Shaping a nanobody against a proline-rich patch of NlpE

How does a binder grip a surface made largely of loops, where proline rings and exposed backbone offer few side-chain partners for hydrogen bonds? That is the problem at this site on the copper resistance protein NlpE from Alcaligenaceae.

The target sequence is: MMKLTLTCALTLALLAGCAPSQTQSGRGAPPDGHTARNSLDWAGSYEGTLPCADCPGIRTRLILSQDNRYERQTQYLDRQPQPEVVTGSFSWESDGSTIRLDAAGDSQRYFVGENQVTMLYRDGTRPTGPLALHYVLRRAQ

The starting nanobody is: QVQLVESGGGLVQAGGSLRLSCAASGSTSSITYSGWYRQAPGKQRELVAAINDDGELEYADSVKGRFTLSRDNAKNTVYLQMNSLKPEDTAVYYCNVFPDRFYWGQGTQVTVSS

Co-folded model of the target and the binder:
Amino acid sequence: MMKLTLTCALTLALLAGCAPSQTQSGRGAPPDGHTARNSLDWAGSYEGTLPCADCPGIRTRLILSQDNRYERQTQYLDRQPQPEVVTGSFSWESDGSTIRLDAAGDSQRYFVGENQVTMLYRDGTRPTGPLALHYVLRRAQ
Amino acid sequence: QVQLVESGGGLVQAGGSLRLSCAASGSTSSITYSGWYRQAPGKQRELVAAINDDGELEYADSVKGRFTLSRDNAKNTVYLQMNSLKPEDTAVYYCNVFPDRFYWGQGTQVTVSS
């Protein structure tokens, strides 16, 4: 026996070209709209040794260029006599502070901070827990 | 640069307890992370418990409530108290530390008989 429940479709098409009201949602967007892309000297070289579950670590160097090109060098310690080098292009995500490498770089995402970048998990979240600080590549100087 | 000495493994009946120790020596002042991992035959090495300088702790879901990680900073030693042991806890247990890269112990066998 079929009986559809009536849907009350009362849509008010309010065309409100309004300026957005002040947001009160906690830690929302930065107050002045500053992002890594527009406010940081992000181009440069970043390095560190990333954790590895079955090796001493992965020596990593990420070089970001102003033209949105990158070079990534990775070397599994104990395993590789020379680093593997990948080059390609990256894009800024809509937050203005996350970059995504192209497919040559496995679409790896990084959060760009002051003099550092943080490698993100595959789902785009920031590392947490006792190893979180070791996913940070620091500016080489 | 860092040397790790593991102890406390062995054979124990299900429901029993063991306490693992990992003492670090050498250039220990830069150690910011210490952990215990385990590897059963034919399986990938997995995290068991870890702690960092801020005291932040992490446990694998399979050991929560049964295992307790503690640290003695004066001795540069971490401990893994393992209670209510089960046969599936049988593995080689490795400690590690991270100053500028992982340094791993050679492992200690834990065998839990039914």

Numbering runs sequentially along each chain, not by an antibody scheme. All structures and outcomes here are computed, with nothing measured in a laboratory.

The binder's Ala50, in the CDR2 loop, rests against the target's Pro130. What follows from changing alanine 50 to glycine?

Prediction: The substitution is predicted to be helpful, and this design becomes the current lead. Gly50 only grazes Pro130, while the binder's Glu56 now meets that proline and its Tyr37 reaches the target's Ala53. Losing the methyl group may let the surfaces settle closer.

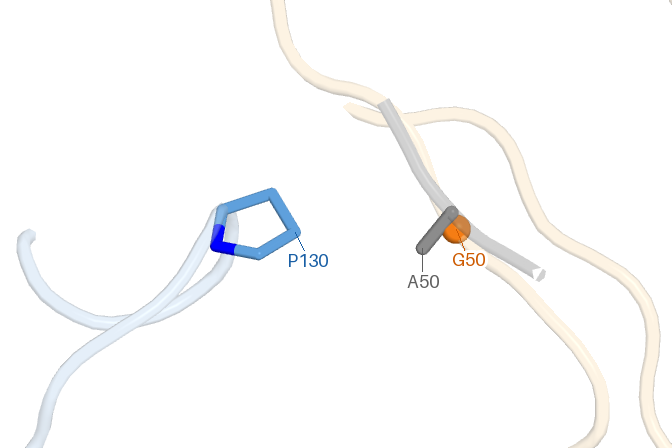
Alanine 50 to glycine beside Pro130, with the old side chain gray, the new residue orange and target residues blue. Throughout, dashed lines are the polar contacts of just the one model drawn; the text goes by what most predictions agree on, which may be fewer bonds.

In CDR3, the binder's Phe98 lies against the target's Pro51 and His134. How does phenylalanine 98 to threonine fare?

Prediction: Predicted affinity falls sharply, and no reliable binding pose emerges. Threonine is probably too short to bridge those two rings.

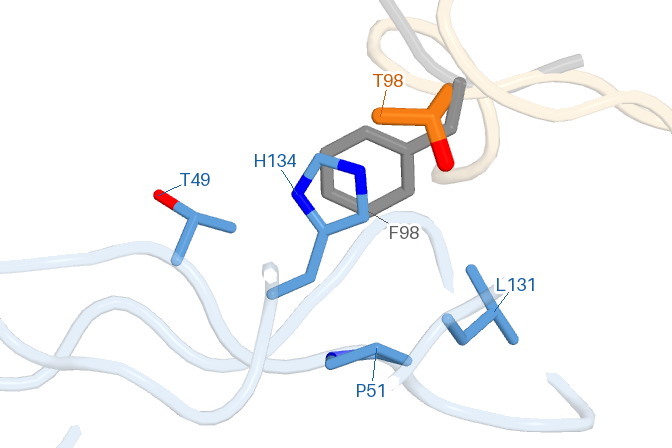
Phenylalanine 98 to threonine, overlaid on the earlier pose, near target Pro51 and His134.

The binder's Gly50 skims the target's Pro130, and its Glu56 covers Gly129 and Pro130. What if one step changes glycine 50 to leucine and glutamate 56 to isoleucine?

Prediction: The pair is predicted to be very harmful, leaving the nanobody's placement uncertain. Leucine may crowd Pro130, but the two effects cannot be separated.

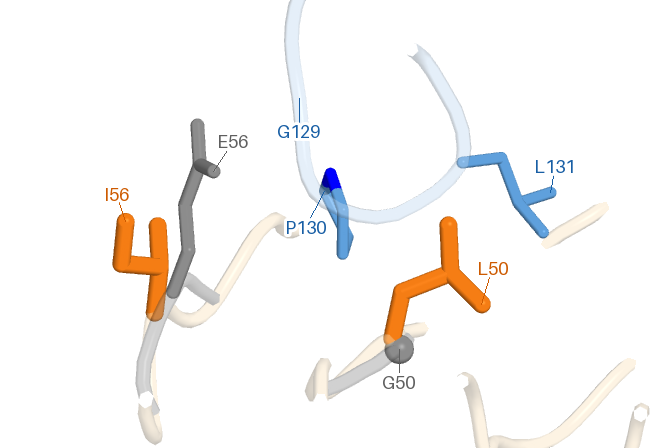
Glycine 50 to leucine and glutamate 56 to isoleucine, overlaid on the earlier pose, near target Gly129, Pro130 and Leu131.

What about glycine 50 to leucine, beside the target's Pro130, combined with phenylalanine 98 to histidine, against its Pro51 and His134?

Prediction: This variant badly underperforms in silico and has no dependable pose. Crowding at position 50, a more polar ring at 98, or both could be responsible.

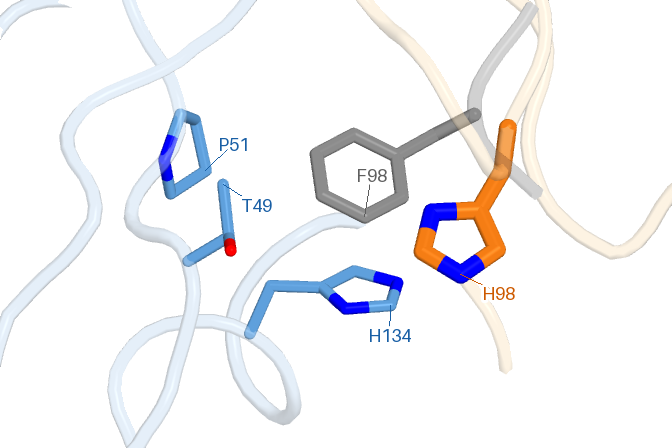
Phenylalanine 98 to histidine, overlaid on the earlier pose, near target Thr49, Pro51 and His134.

Ile51 in CDR2 only brushes the target's Pro130. What does isoleucine 51 to serine do?

Prediction: It is predicted to diminish binding greatly, and the complex cannot be modelled with confidence. So faint a contact does not explain this; isoleucine may instead support the loop from within.

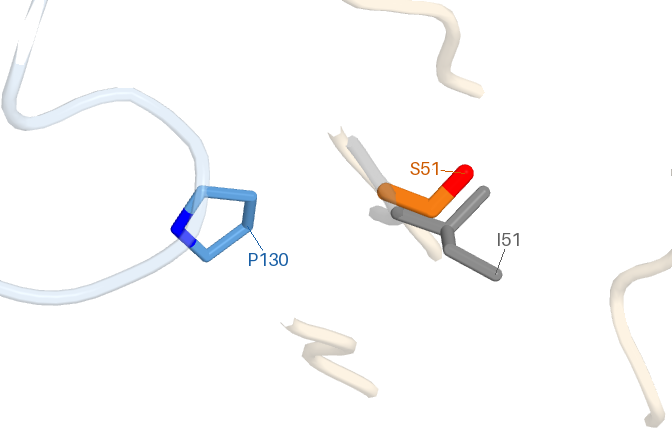
Isoleucine 51 to serine near target Pro130.

Back where the binder meets the target's Pro51 and His134, what comes of phenylalanine 98 to tryptophan?

Prediction: Predicted affinity rises substantially, and Trp98 joins Gly50 in the current lead. Tryptophan keeps both contacts and adds the target's Thr49 and Leu50, although the binder's Thr32 loses its hydrogen bond to His134. The broader ring seems to more than repay that loss.

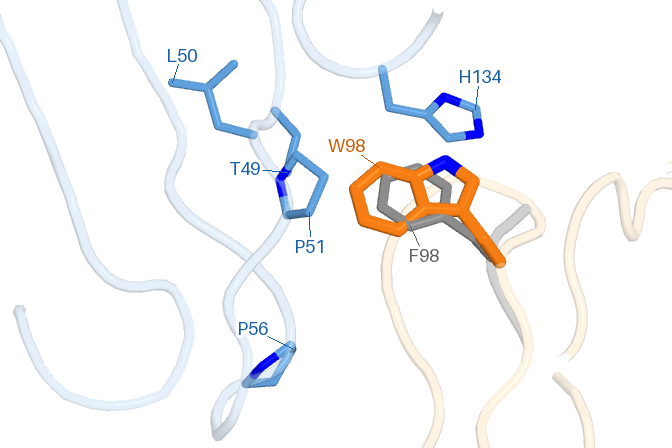
Phenylalanine 98 to tryptophan among target Thr49, Leu50, Pro51 and His134.

Arg101 in CDR3 leans on the target's Pro56 and Leu77. How do these nonpolar neighbours receive arginine 101 to phenylalanine?

Prediction: The variant is predicted to bind far worse, with no trustworthy pose. Arginine's flexible chain may lie along them while its charged tip stays in water, something a rigid ring cannot copy.

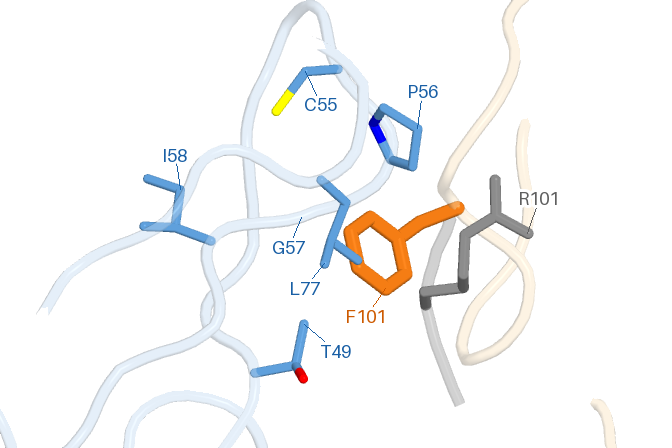
Arginine 101 to phenylalanine, overlaid on the earlier pose, near target Pro56 and Leu77.

The binder's Trp98 spans the target's Thr49, Leu50, Pro51 and His134. What is the effect of tryptophan 98 to leucine?

Prediction: Leucine underperforms the current lead in silico. Only the His134 contact survives, suggesting that leucine supplies nonpolar surface without tryptophan's reach.

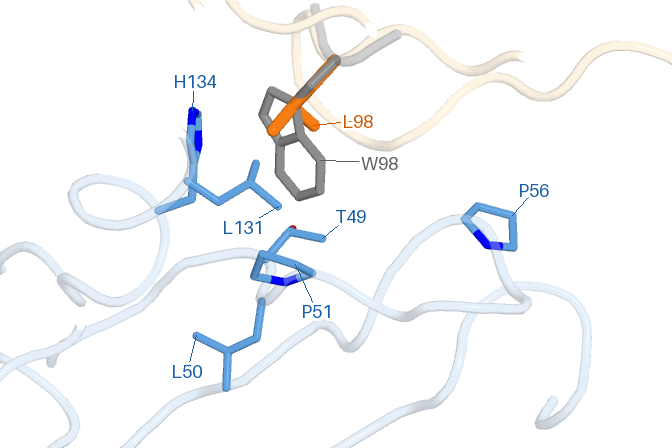
Tryptophan 98 to leucine among target Thr49, Leu50, Pro51 and His134.

In CDR2, Asn52 sits against the target's Pro130, which Leu57 scarcely reaches. What happens with asparagine 52 to tyrosine plus leucine 57 to tyrosine?

Prediction: Together they are predicted to diminish binding severely. No clear pose results; the added bulk may distort the loop, though either substitution could be the cause.

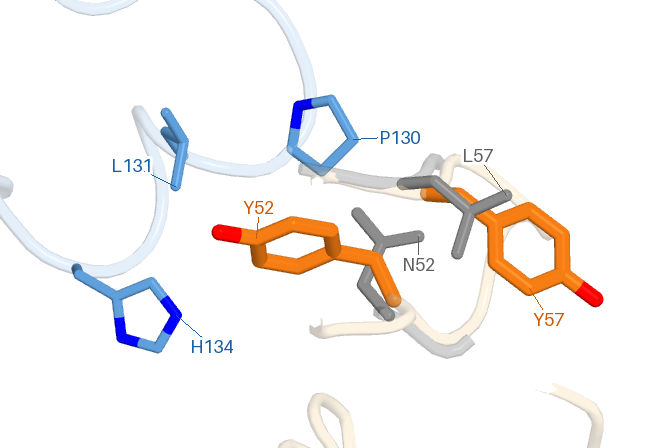
Asparagine 52 to tyrosine and leucine 57 to tyrosine near target Pro130, Leu131 and His134.

The binder's Ile51 lightly touches the target's Pro130, while Pro99 in CDR3 has no consistent target contact. What of isoleucine 51 to valine with proline 99 to valine?

Prediction: This design is predicted to bind better, and both valines enter the current lead. Neither gains a contact, and Trp98 loses the target's Leu50, so contacts do not explain the gain. Either substitution might subtly reshape its loop.

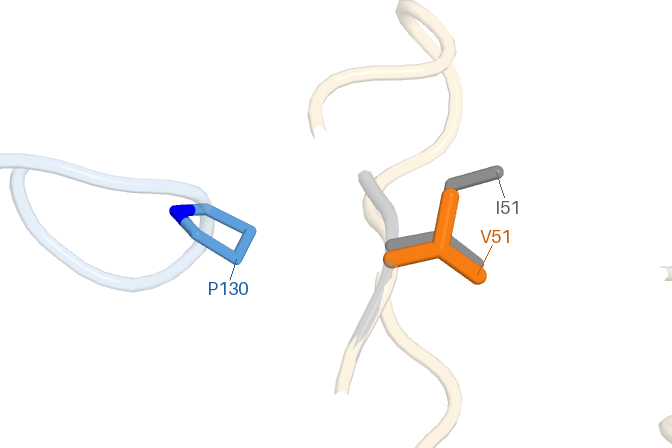
Isoleucine 51 to valine near target Pro130.

In CDR3, Asp100 grazes the target's Thr49, while Phe102 nestles among its Pro51, Cys52, Pro56 and Leu131 and shares a backbone hydrogen bond with Pro56. How do aspartate 100 to glutamate and phenylalanine 102 to tyrosine fare together?

Prediction: Predicted affinity falls steeply. Glu100 still grazes Thr49, and Tyr102 loses only Leu131; the binder's Tyr33 and Glu58 pick up the target's His134 and Leu131, respectively. The added hydroxyl may suit this nonpolar niche poorly, but this step does not isolate it.

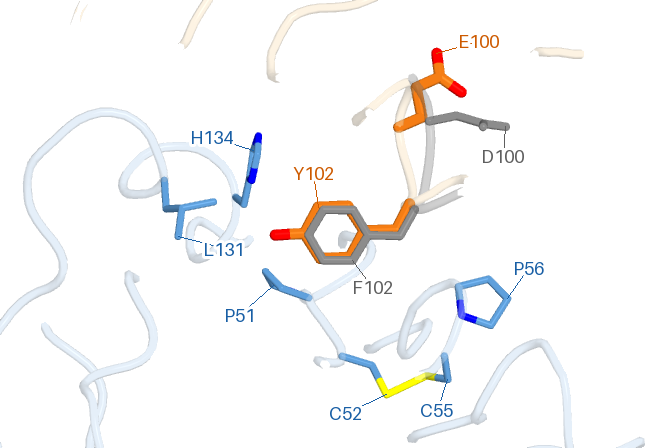
Phenylalanine 102 to tyrosine and aspartate 100 to glutamate, with target Pro51, Cys52, Pro56 and Leu131.

The binder's Asn52 meets the target's Pro130, and its Arg101 touches Pro56 and Leu77 near the target's likewise positive Arg59. What results from asparagine 52 to proline with arginine 101 to phenylalanine?

Prediction: The combination is predicted to be very harmful and yields no reliable pose. Phe101 already fared poorly alone, so any relief of charge repulsion seems insufficient; proline's share is unknown.

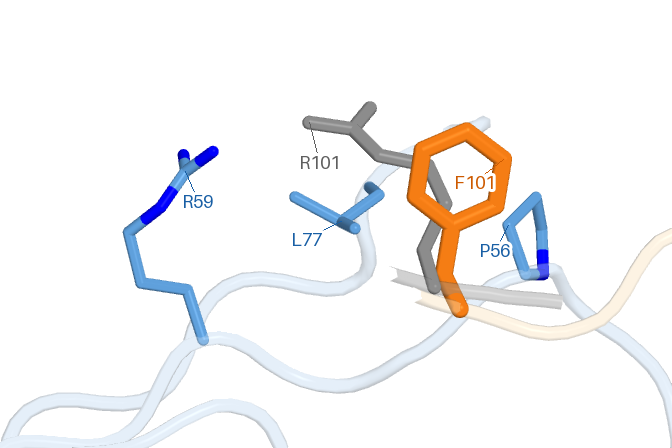
Arginine 101 to phenylalanine near target Pro56, Arg59 and Leu77.

Tyr33 in CDR1 covers the target's Pro130 and Leu131. Where does tyrosine 33 to asparagine take the design?

Prediction: It is predicted to bind much worse, and its placement becomes uncertain. A small amide probably cannot replace a ring across those nonpolar side chains.

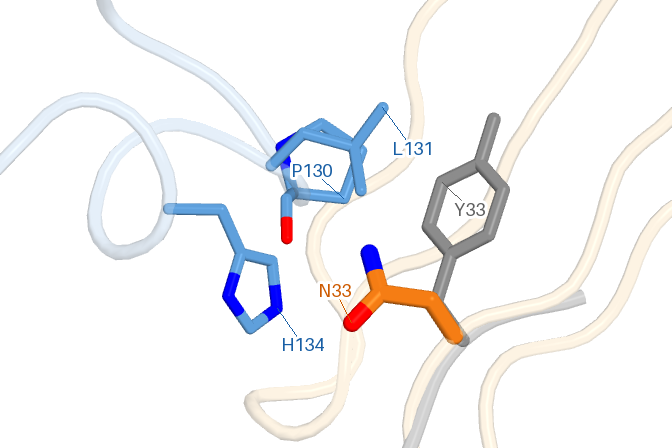
Tyrosine 33 to asparagine, overlaid on the earlier pose, near target Pro130, Leu131 and His134.

The binder's Asn52 contacts the target's Pro130, and its Trp98 covers Thr49, Pro51 and His134. What about asparagine 52 to aspartate with tryptophan 98 to tyrosine?

Prediction: The pair underperforms by a wide margin in silico, without a convincing pose. A new charge beside Pro130 and a narrower ring are both plausible causes.

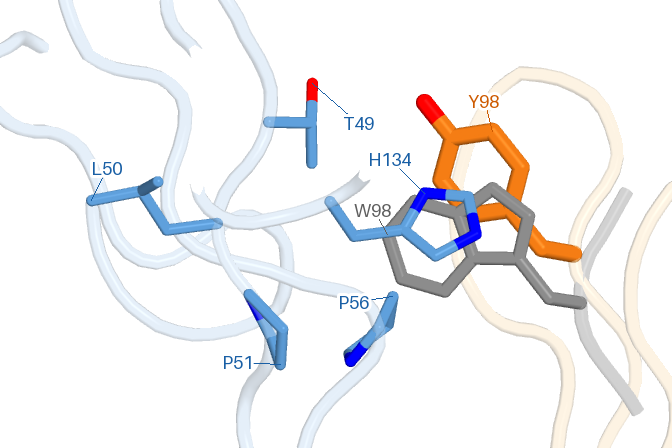
Tryptophan 98 to tyrosine among target Thr49, Pro51 and His134.

The binder's Phe102 contacts the target's Pro51, Cys52, Pro56 and Leu131. What does phenylalanine 102 to asparagine do?

Prediction: A large fall in predicted affinity follows. Asn102 retains only Pro56, including the backbone hydrogen bond, while the binder's Tyr33 and Glu58 again gain the target's His134 and Leu131. The hydrogen bond apparently cannot make up for the ring's lost packing.

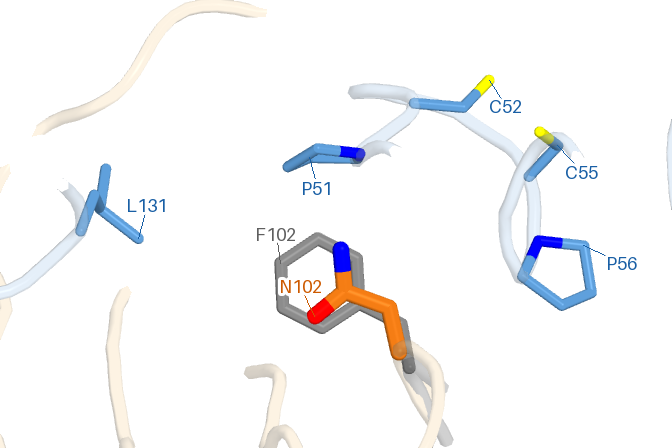
Phenylalanine 102 to asparagine among target Pro51, Cys52, Pro56 and Leu131.

The best design overall carries alanine 50 to glycine, isoleucine 51 to valine, phenylalanine 98 to tryptophan and proline 99 to valine. It is predicted to bind far better than the start, with a confidently modelled interface.

Its sequence is: QVQLVESGGGLVQAGGSLRLSCAASGSTSSITYSGWYRQAPGKQRELVAGVNDDGELEYADSVKGRFTLSRDNAKNTVYLQMNSLKPEDTAVYYCNVWVDRFYWGQGTQVTVSS

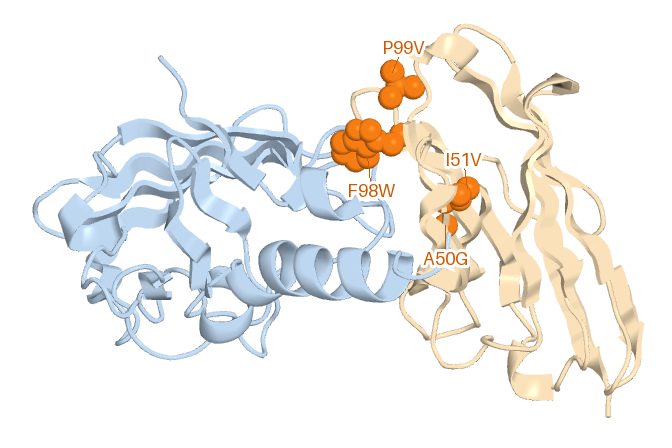
The whole final complex, with the target pale blue, the binder pale orange and side chains that differ from the start as orange spheres.

Against this target, the predictions favor binder rings laid over the prolines and their neighbours: tryptophan at 98 across Thr49, Pro51 and His134, phenylalanine at 102 among Pro51, Cys52, Pro56 and Leu131, and tyrosine at 33 over Pro130 and Leu131. They also favor glycine at binder position 50, arginine at 101 and a branched nonpolar residue at 51, with the valines at 51 and 99 supported only as a pair. The framework's Tyr37, Arg45 and Trp104 contact the target's Ala53 to Cys55 stretch, but remain untested.

The predictions argue against small polar residues at binder positions 33, 51, 98 and 102, and against phenylalanine at 101. Leucine at 50, tyrosine at 102 and replacements for Asn52 also call for caution, though they appear only alongside other substitutions.